Client: My target is a YceD family protein from Apibacter: MEKLRNYDILFSSLKLGKHSFKMFADQKFFDLFTFEQEFKEPKIEVDATLTKHSSFLELEIKTEGKVQLECDISDEVYVESVHNIIKTLVKFGEEFDDSNEEVLIIPMGAYSVNIAQFIFESVLLSIPMKRIHPRYAEGYKDEYTDLIEKYSLPDEGDTETE

My starting binder is this nanobody: QVQLVQSGGGLVQAGGSLRLSCAASVRISSNYDMGWYRQAPGKQRELVADITYNGLPDYADSGKGRFTISRDNAKNTVYLQMNRLKPEDTAVYYCHAYLTRAGPFEAWGQGTQVTVSS

In silico complex, binder last:
């Protein structure tokens, strides 16, 4: 049975410097979160690097793998490769505080930090806003081709001019 | 130092309902998994239901379909709604909090007696 605690990193006994951890996130992992799922059958490899300093930690969470998406225009299911990296600092304070996306505050005396939320967010950020079956970029044509060309044009939020 | 203050227990006839409440001294939203455990005389404490910091509930078989856990983050309170109570549900019920994002930090409530008469 999948549990959020499976994604704990025990750091208190680690030496200063870099430490690497490998994890895997599939449908059971994403079922631990309450969200509108826009993908299916995730198969995500997680490479986490914890760099221990004397008074703080650095986390780098690399997610890489595949998800099933549905084309926004043709409704056809396809497999998409996804990749992202999240970097954050972990500092010690009086109370837990995640209000700053670049810095996580965990209580003094903590022995572990859990990275499940970072994995989840990293994968979500890697999902494209516009979901188009890749075969249309490879020359495939059908009754959706003209609509897909129009849909693929730049809109707000994902294409700023150079 | 999380403090958990429980209320809502008591005596009820079989088939009746009770709602247990657990108020936390600190903000529990986005930070803590919350749960309810129970302990009958001579038995070990057992999980009844839990709800993750992001709102996903899970239930032990003994209460599945009859019990509902919920959280009200604005009030820093978690609830256990218990319906169709049976004498076998008689126990002291304990609220539990666990900080999911960093360990090992947890807290327990003081306990609330629930007695179900036949």
């Amino acid at each position: 049975m999948e549990k959020l605690r499976n994604y704990d990193i025990l750091f208190s006994s680690l030496k200063l410097g870099k430490h690497s951890f490998k994890m895997f996130a599939d449908q059971k992992f994403f079922d631990l979160f309450t969200f509108e799922q826009e993908f299916k059958e995730p198969k995500i490899e997680v490479d986490a690097t914890l760099t221990k300093h004397s008074s703080f930690l650095e986390l780098e969470i690399k997610t890489e793998g595949k998800v099933q998406l549905e084309c926004d225009i043709s409704d056809e299911v396809y497999v998409e490769s996804v990749h992202n990296i999240i970097k954050t600092l972990v500092k010690f304070g009086e109370e837990f505080d995640d209000s700053n996306e670049e810095v996580l505050i965990i209580p003094m005396g903590a022995y572990s930090v859990n990275i499940a939320q970072f994995i989840f967010e990293s994968v979500l950020l890697s999902i494209p806003m516009k979901r188009i079956h890749p075969r249309y970029a490879e020359g495939y044509k059908d009754e959706y081709t003209d609509l897909i060309e129009k849909y693929s044009l730049p809109d707000e939020g994902d294409t700023e001019t150079e | 130092q999380v403090q958990l203050v429980q209320s809502g227990g008591g005596l009820v006839q079989a088939g009746g309902s009770l709602r247990l409440s657990c108020a936390a001294s600190v903000r529990i939203s986005s930070n803590y998994d919350m749960g309810w455990y129970r302990q009958a005389p001579g038995k070990q404490r057992e999980l009844v239901a839990d709800i993750t910091y992001n709102g996903l509930p899970d239930y032990a078989d003994s209460g599945k379909g009859r019990f509902t856990i919920s959280r009200d983050n604005a009030k820093n309170t978690v609830y256990l709604q218990m319906n169709r109570l049976k004498p076998e549900d008689t126990a002291v019920y304990y609220c539990h909090a666990y900080l999911t994002r960093a360990g090992p930090f947890e807290a327990w409530g003081q306990g609330t007696q629930v007695t179900v008469s036949s």

Where do they meet?

Consultant: The binder's CDR3 lies along the target's Ile106 to Asn114 stretch, CDR2 covers target Leu4, Leu32 to Thr34 and Gln117, and CDR1 sits by target Phe96 and Asp98. Numbering is sequential along each chain, not by an antibody scheme. All structures and binding effects here come from computation, not measurement.

Client: What happens to affinity with Y53D?

Consultant: Binder Tyr53 rests against target Leu4 and hydrogen-bonds to Gln117. Predicted affinity falls. Aspartate only grazes Leu4 and loses the bond, probably because it is too short.

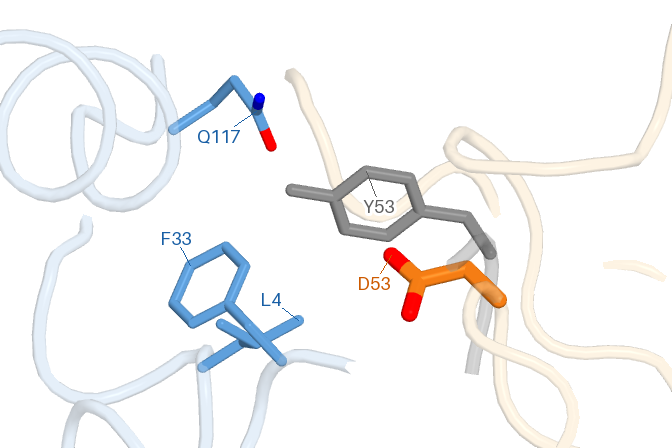
Y53D near Leu4, Phe33 and Gln117, with the old side chain gray, the new one orange and target residues blue. In every panel, a dashed line is a polar contact in that particular model; the discussion ignores those that don't recur across predictions.

Client: H96T+A102L: good idea or bad?

Consultant: In CDR3, His96 has no lasting target contact, while Ala102 touches target Ile106. Bad idea; predicted binding drops sharply. No reliable bound structure emerges. Leucine may crowd a snug space, but the two effects can't be separated.

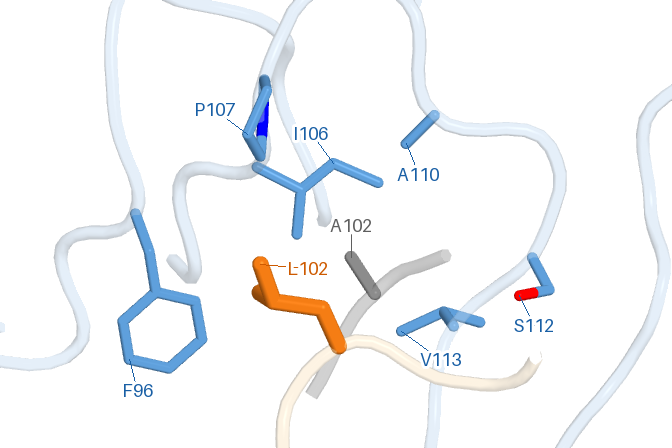
A102L among target Phe96, Ile106, Pro107 and Val113.

Client: Where does N31S stand against the starting design?

Consultant: Asn31, in CDR1, leans on target Phe96. The variant is predicted to be ahead and becomes the best design so far, the base for the next step. Serine touches the same ring, so the contacts don't explain the gain.

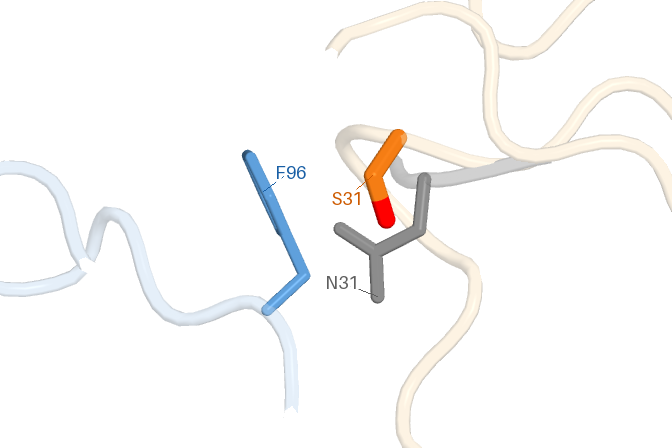
N31S beside target Phe96.

Client: What's the verdict on G103P?

Consultant: Gly103, in CDR3, hydrogen-bonds through its backbone to target Tyr111 and Ser112. Unfavorable: much weaker predicted binding, with no dependable pose. Proline restricts the backbone and removes its amide hydrogen, which this version of the loop may not accommodate.

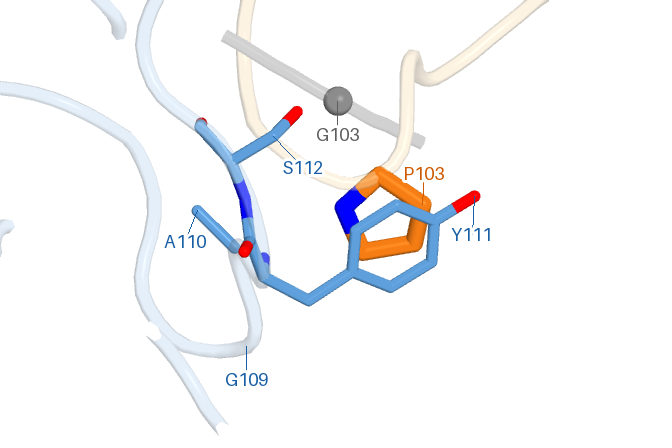
G103P laid onto the earlier design's pose, by target Gly109, Ala110, Tyr111 and Ser112.

Client: Evaluate the effect of S30W.

Consultant: Ser30, in CDR1, hydrogen-bonds to target Asp98. There is no discernible effect on predicted affinity, so serine stays. Tryptophan merely brushes target Phe96 and Asp98, perhaps just offsetting the lost bond.

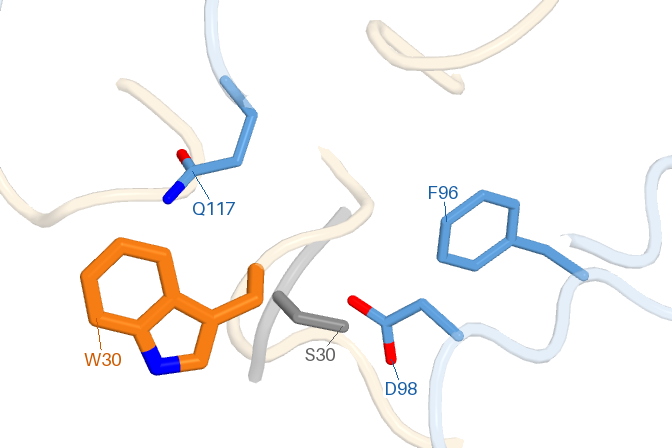
S30W near target Phe96, Asp98 and Gln117.

Client: What happens with S30R+G103P?

Consultant: Binder Ser30 bonds to target Asp98, and binder Gly103 to target Tyr111 and Ser112. Predicted affinity falls steeply, and the complex can't be placed with confidence. G103P does that alone, so this step says little about arginine.

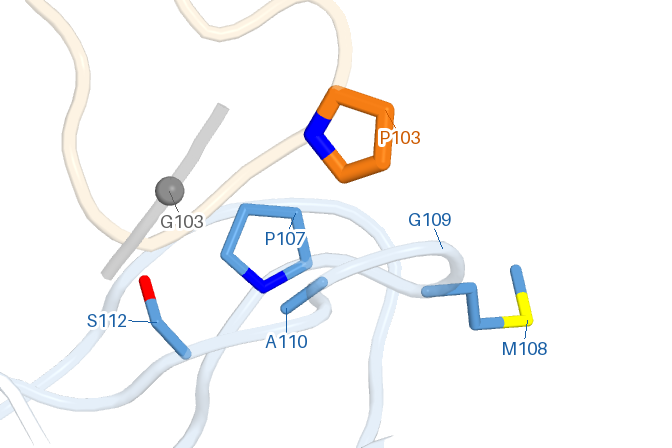
G103P overlaid on the earlier design's pose, near target Pro107 to Ala110 and Ser112.

Client: Is F105P a good idea?

Consultant: Phe105, in CDR3, covers target Pro107, Gly109 and Ala110. No, predicted binding drops. Proline keeps no stable contact here, and binder Arg27 loses a salt bridge to target Asp98. Removing the ring probably loosens this end of the loop.

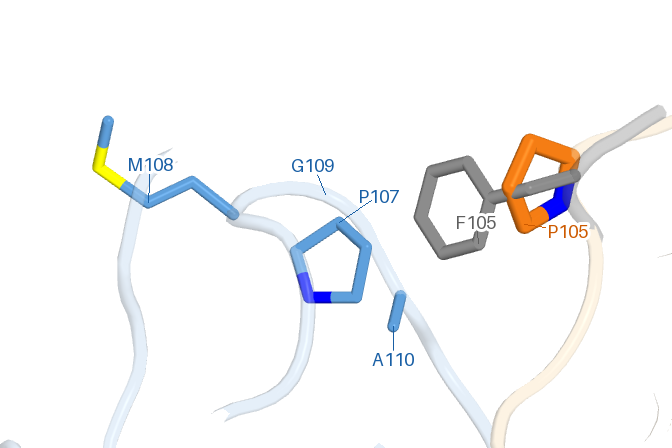
F105P beside target Pro107, Met108, Gly109 and Ala110.

Client: Where does G103P+F105P stand?

Consultant: Binder Gly103 pairs with the backbone of target Tyr111 and Ser112, while binder Phe105 covers target Pro107, Gly109 and Ala110. The pair is predicted to be ahead of the best design so far, and both mutations are kept alongside N31S.

Pro103 retains the backbone pairing and nestles against Ser112, Pro105 meets Gly109 and Ala110, and the binder's intervening Pro104 gains contact with target Ala110. Each mutation alone is harmful, so they depend on each other. Consecutive prolines favor a stiff, extended shape, and plausibly only the full run fits this surface.

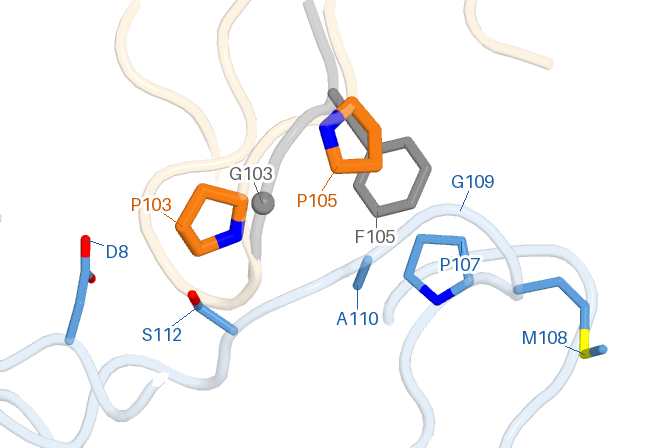
G103P+F105P with target Asp8, Pro107 to Ala110 and Ser112.

Client: What's the binding verdict on Y53F?

Consultant: Binder Tyr53 now lies against target Leu4 and Gln117, hydrogen-bonding to the latter. Unfavorable: far weaker predicted binding. Phenylalanine keeps only Leu4, and binder Ser30 loses its bond to target Asp98. Only the hydroxyl is removed, which suggests its bond helps seat the binder.

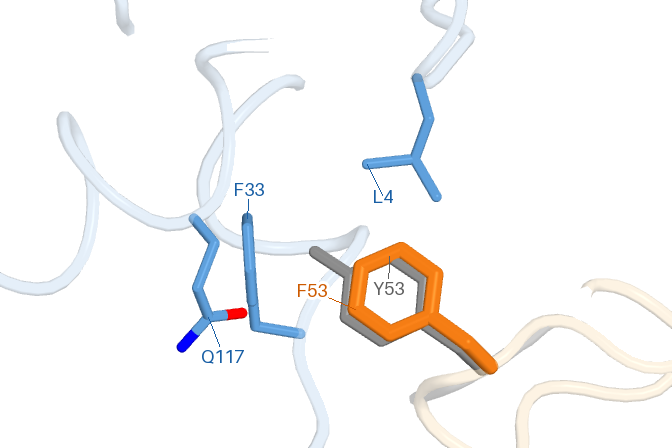
Y53F near target Leu4, Phe33 and Gln117.

Client: Evaluate P103A for me.

Consultant: Binder Pro103 touches target Ser112 and pairs with the backbone there and at Tyr111. Computed affinity decreases greatly. Alanine keeps the pairing and touches Tyr111, but binder Pro105 lets go of target Gly109 and Ala110. That fits the idea that one proline positions the other.

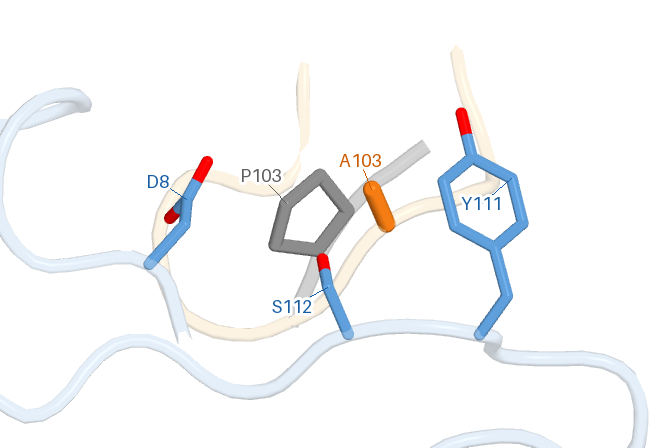
P103A beside target Asp8, Tyr111 and Ser112.

Client: What happens when L56W is introduced?

Consultant: Leu56, in CDR2, sits against target Leu32 and Thr34. Predicted affinity falls a long way. Tryptophan retains only Thr34, and the bond from binder Ser30 to target Asp98 disappears. The bulky ring may shift the whole binder.

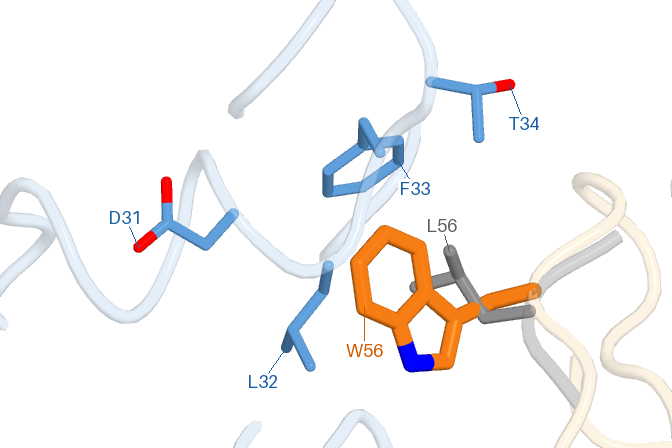
L56W by target Asp31, Leu32, Phe33 and Thr34.

Client: S31N+T100F: good or bad for binding?

Consultant: Binder Ser31 touches target Phe96, and Thr100, in CDR3, touches target Leu4. Bad; predicted binding drops heavily, leaving no trustworthy structure. This undoes the earlier N31S gain while adding bulk, so either mutation could contribute.

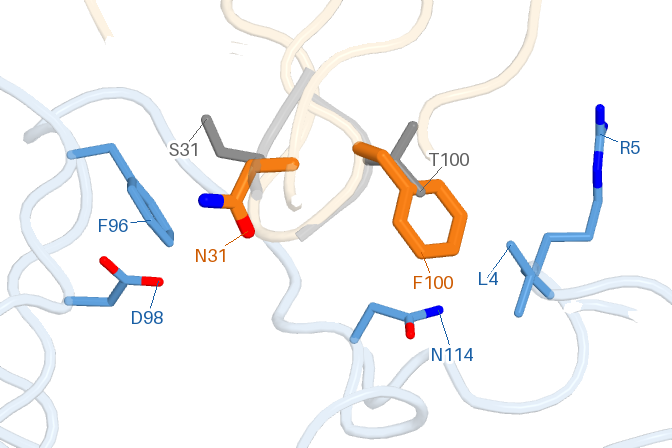
S31N+T100F with target Leu4, Arg5, Phe96, Asp98 and Asn114.

Client: Where does R101K stand?

Consultant: Arg101, in CDR3, lies against target Phe96 and Gln117, forms a salt bridge with Asp98 and pairs with the backbone of Asn114. The variant is predicted to be far behind, with no settled pose. Lysine keeps the charge, so arginine's reach and flat, hydrogen-bonding guanidinium group probably matter.

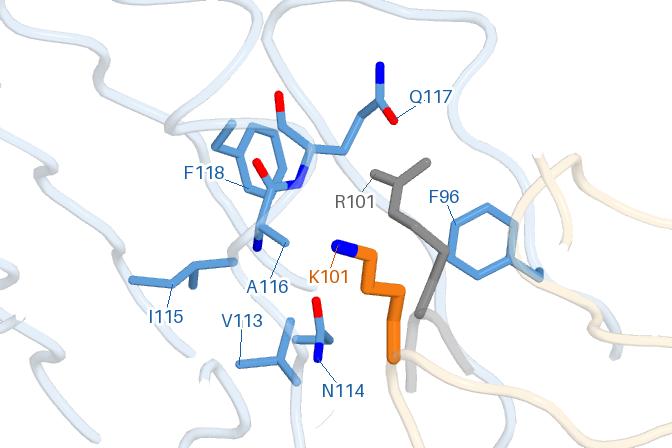
R101K laid onto the earlier design's pose, among target Phe96 and Val113 to Phe118.

Client: And the verdict on N54F?

Consultant: Asn54, in CDR2, hydrogen-bonds to the backbone of target Leu32, touches Phe33 and bonds through its own backbone to Thr34. Unfavorable: much weaker modelled binding. Phenylalanine gains packing against target Leu4 and Leu32 but forfeits the Leu32 bond. Binder Tyr53 also loses Leu4, and binder Ser30 loses target Asp98. The ring seems to displace its neighbor while sacrificing a polar anchor.

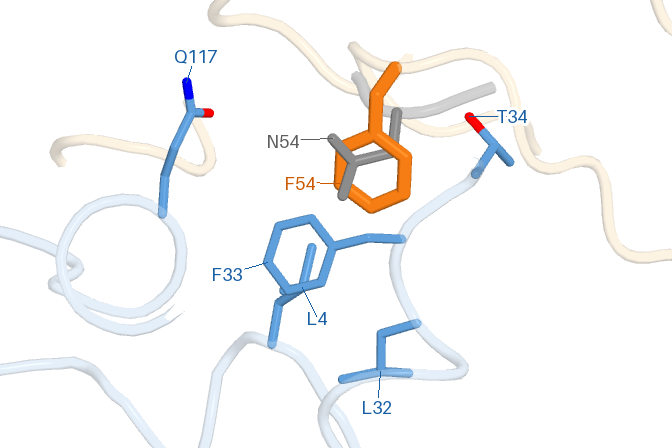
N54F among target Leu4, Leu32, Phe33, Thr34 and Gln117.

Client: Evaluate the effect of L99I.

Consultant: Leu99, in CDR3, contacts target Phe96 and Pro107. Predicted affinity decreases sharply, and no convincing complex forms. Isoleucine is similarly hydrophobic but branches nearer the backbone, so shape is the likely problem.

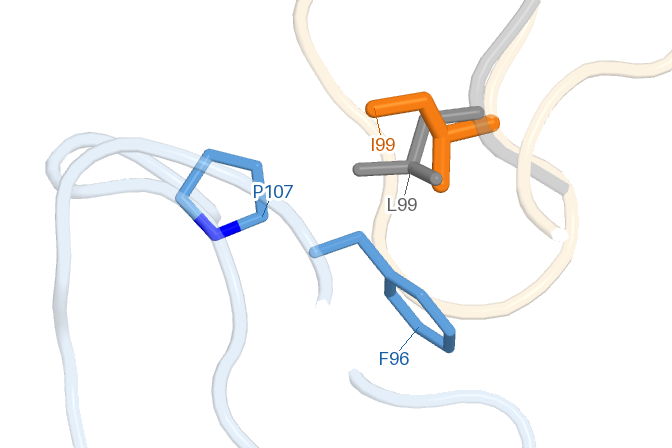
L99I beside target Phe96 and Pro107.

Client: What does Y53G do to affinity?

Consultant: Binder Tyr53 spans target Leu4 and Gln117, with its hydrogen bond to Gln117. Predicted affinity falls drastically, and the pose becomes uncertain. Glycine offers neither ring nor hydroxyl, and the position appears to need both.

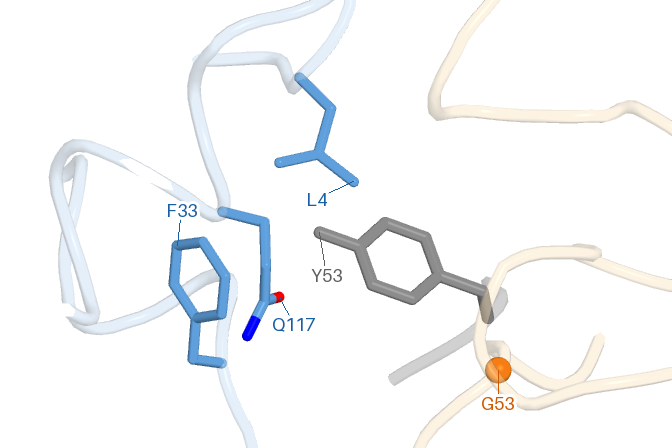
Y53G near target Leu4, Phe33 and Gln117.

Client: S30R by itself: good idea or bad?

Consultant: Binder Ser30 has its hydrogen bond to target Asp98. Good idea; predicted affinity rises, and this becomes the best design so far. Arginine forms salt bridges with both Asp98 and target Glu121. Its length and positive charge likely suit this acidic pair in a way serine and tryptophan cannot.

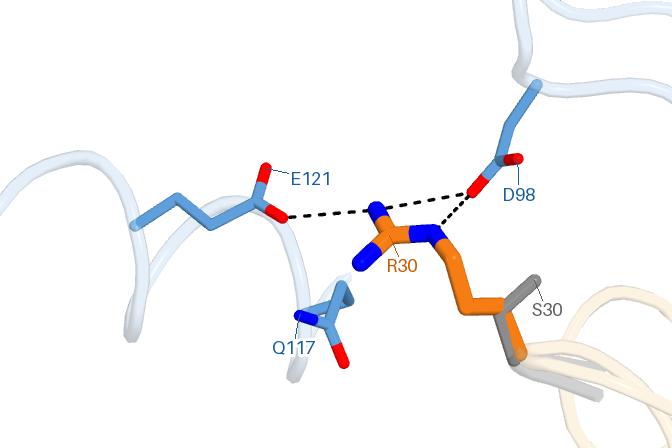
S30R with target Asp98, Gln117 and Glu121.

Client: Where does T100F stand against that?

Consultant: Binder Thr100 touches target Leu4. The variant is predicted to be behind, so threonine stays. Phenylalanine reaches target Leu4, Arg5 and Asn114, and the binder's prolines pick up contacts with target Tyr111 and Pro107. However, binder Tyr53 loses Leu4, Pro103 loses its backbone bond to target Ser112, and Pro104 leaves target Ala110. The added bulk apparently disturbs better interactions than it creates.

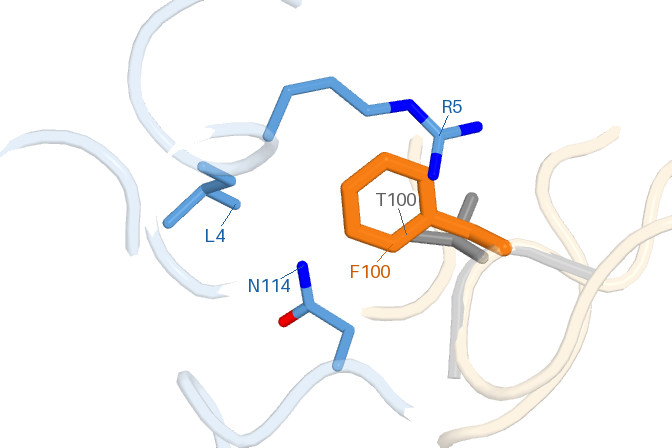
T100F beside target Leu4, Arg5 and Asn114.

Client: Which design is best overall?

Consultant: The one carrying S30R+N31S+G103P+F105P. It is predicted to bind far better than the start, with a confidently modelled interface. Its sequence is: QVQLVQSGGGLVQAGGSLRLSCAASVRISRSYDMGWYRQAPGKQRELVADITYNGLPDYADSGKGRFTISRDNAKNTVYLQMNRLKPEDTAVYYCHAYLTRAPPPEAWGQGTQVTVSS

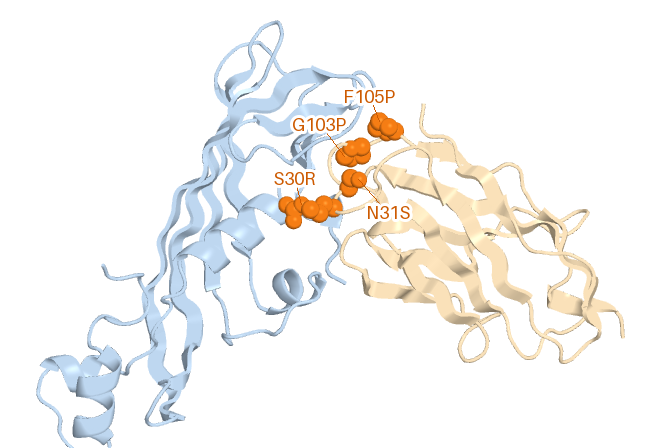
The whole final complex, with the target pale blue, the binder pale orange and side chains that differ from the start as orange spheres.

Client: So what does this target want from a binder?

Consultant: The predictions favor arginines facing its acidic residues: binder Arg27, Arg30 and Arg101 all pair with target Asp98, and Arg30 also reaches Glu121. Against target Phe96, they prefer serine to asparagine at binder position 31, and leucine to isoleucine at 99.

In CDR3, they favor backbone pairing with target Tyr111, Ser112 and Asn114, compact Thr100, probably small Ala102, and prolines from 103 to 105 as a set. In CDR2, they favor Tyr53 with both ring and hydroxyl, Asn54 bonding to the target's backbone, and moderately sized Leu56.

They argue against large aromatics at binder positions 54, 56 and 100, against introducing either new proline alone, and against assuming that conservative swaps such as Y53F, L99I and R101K are safe.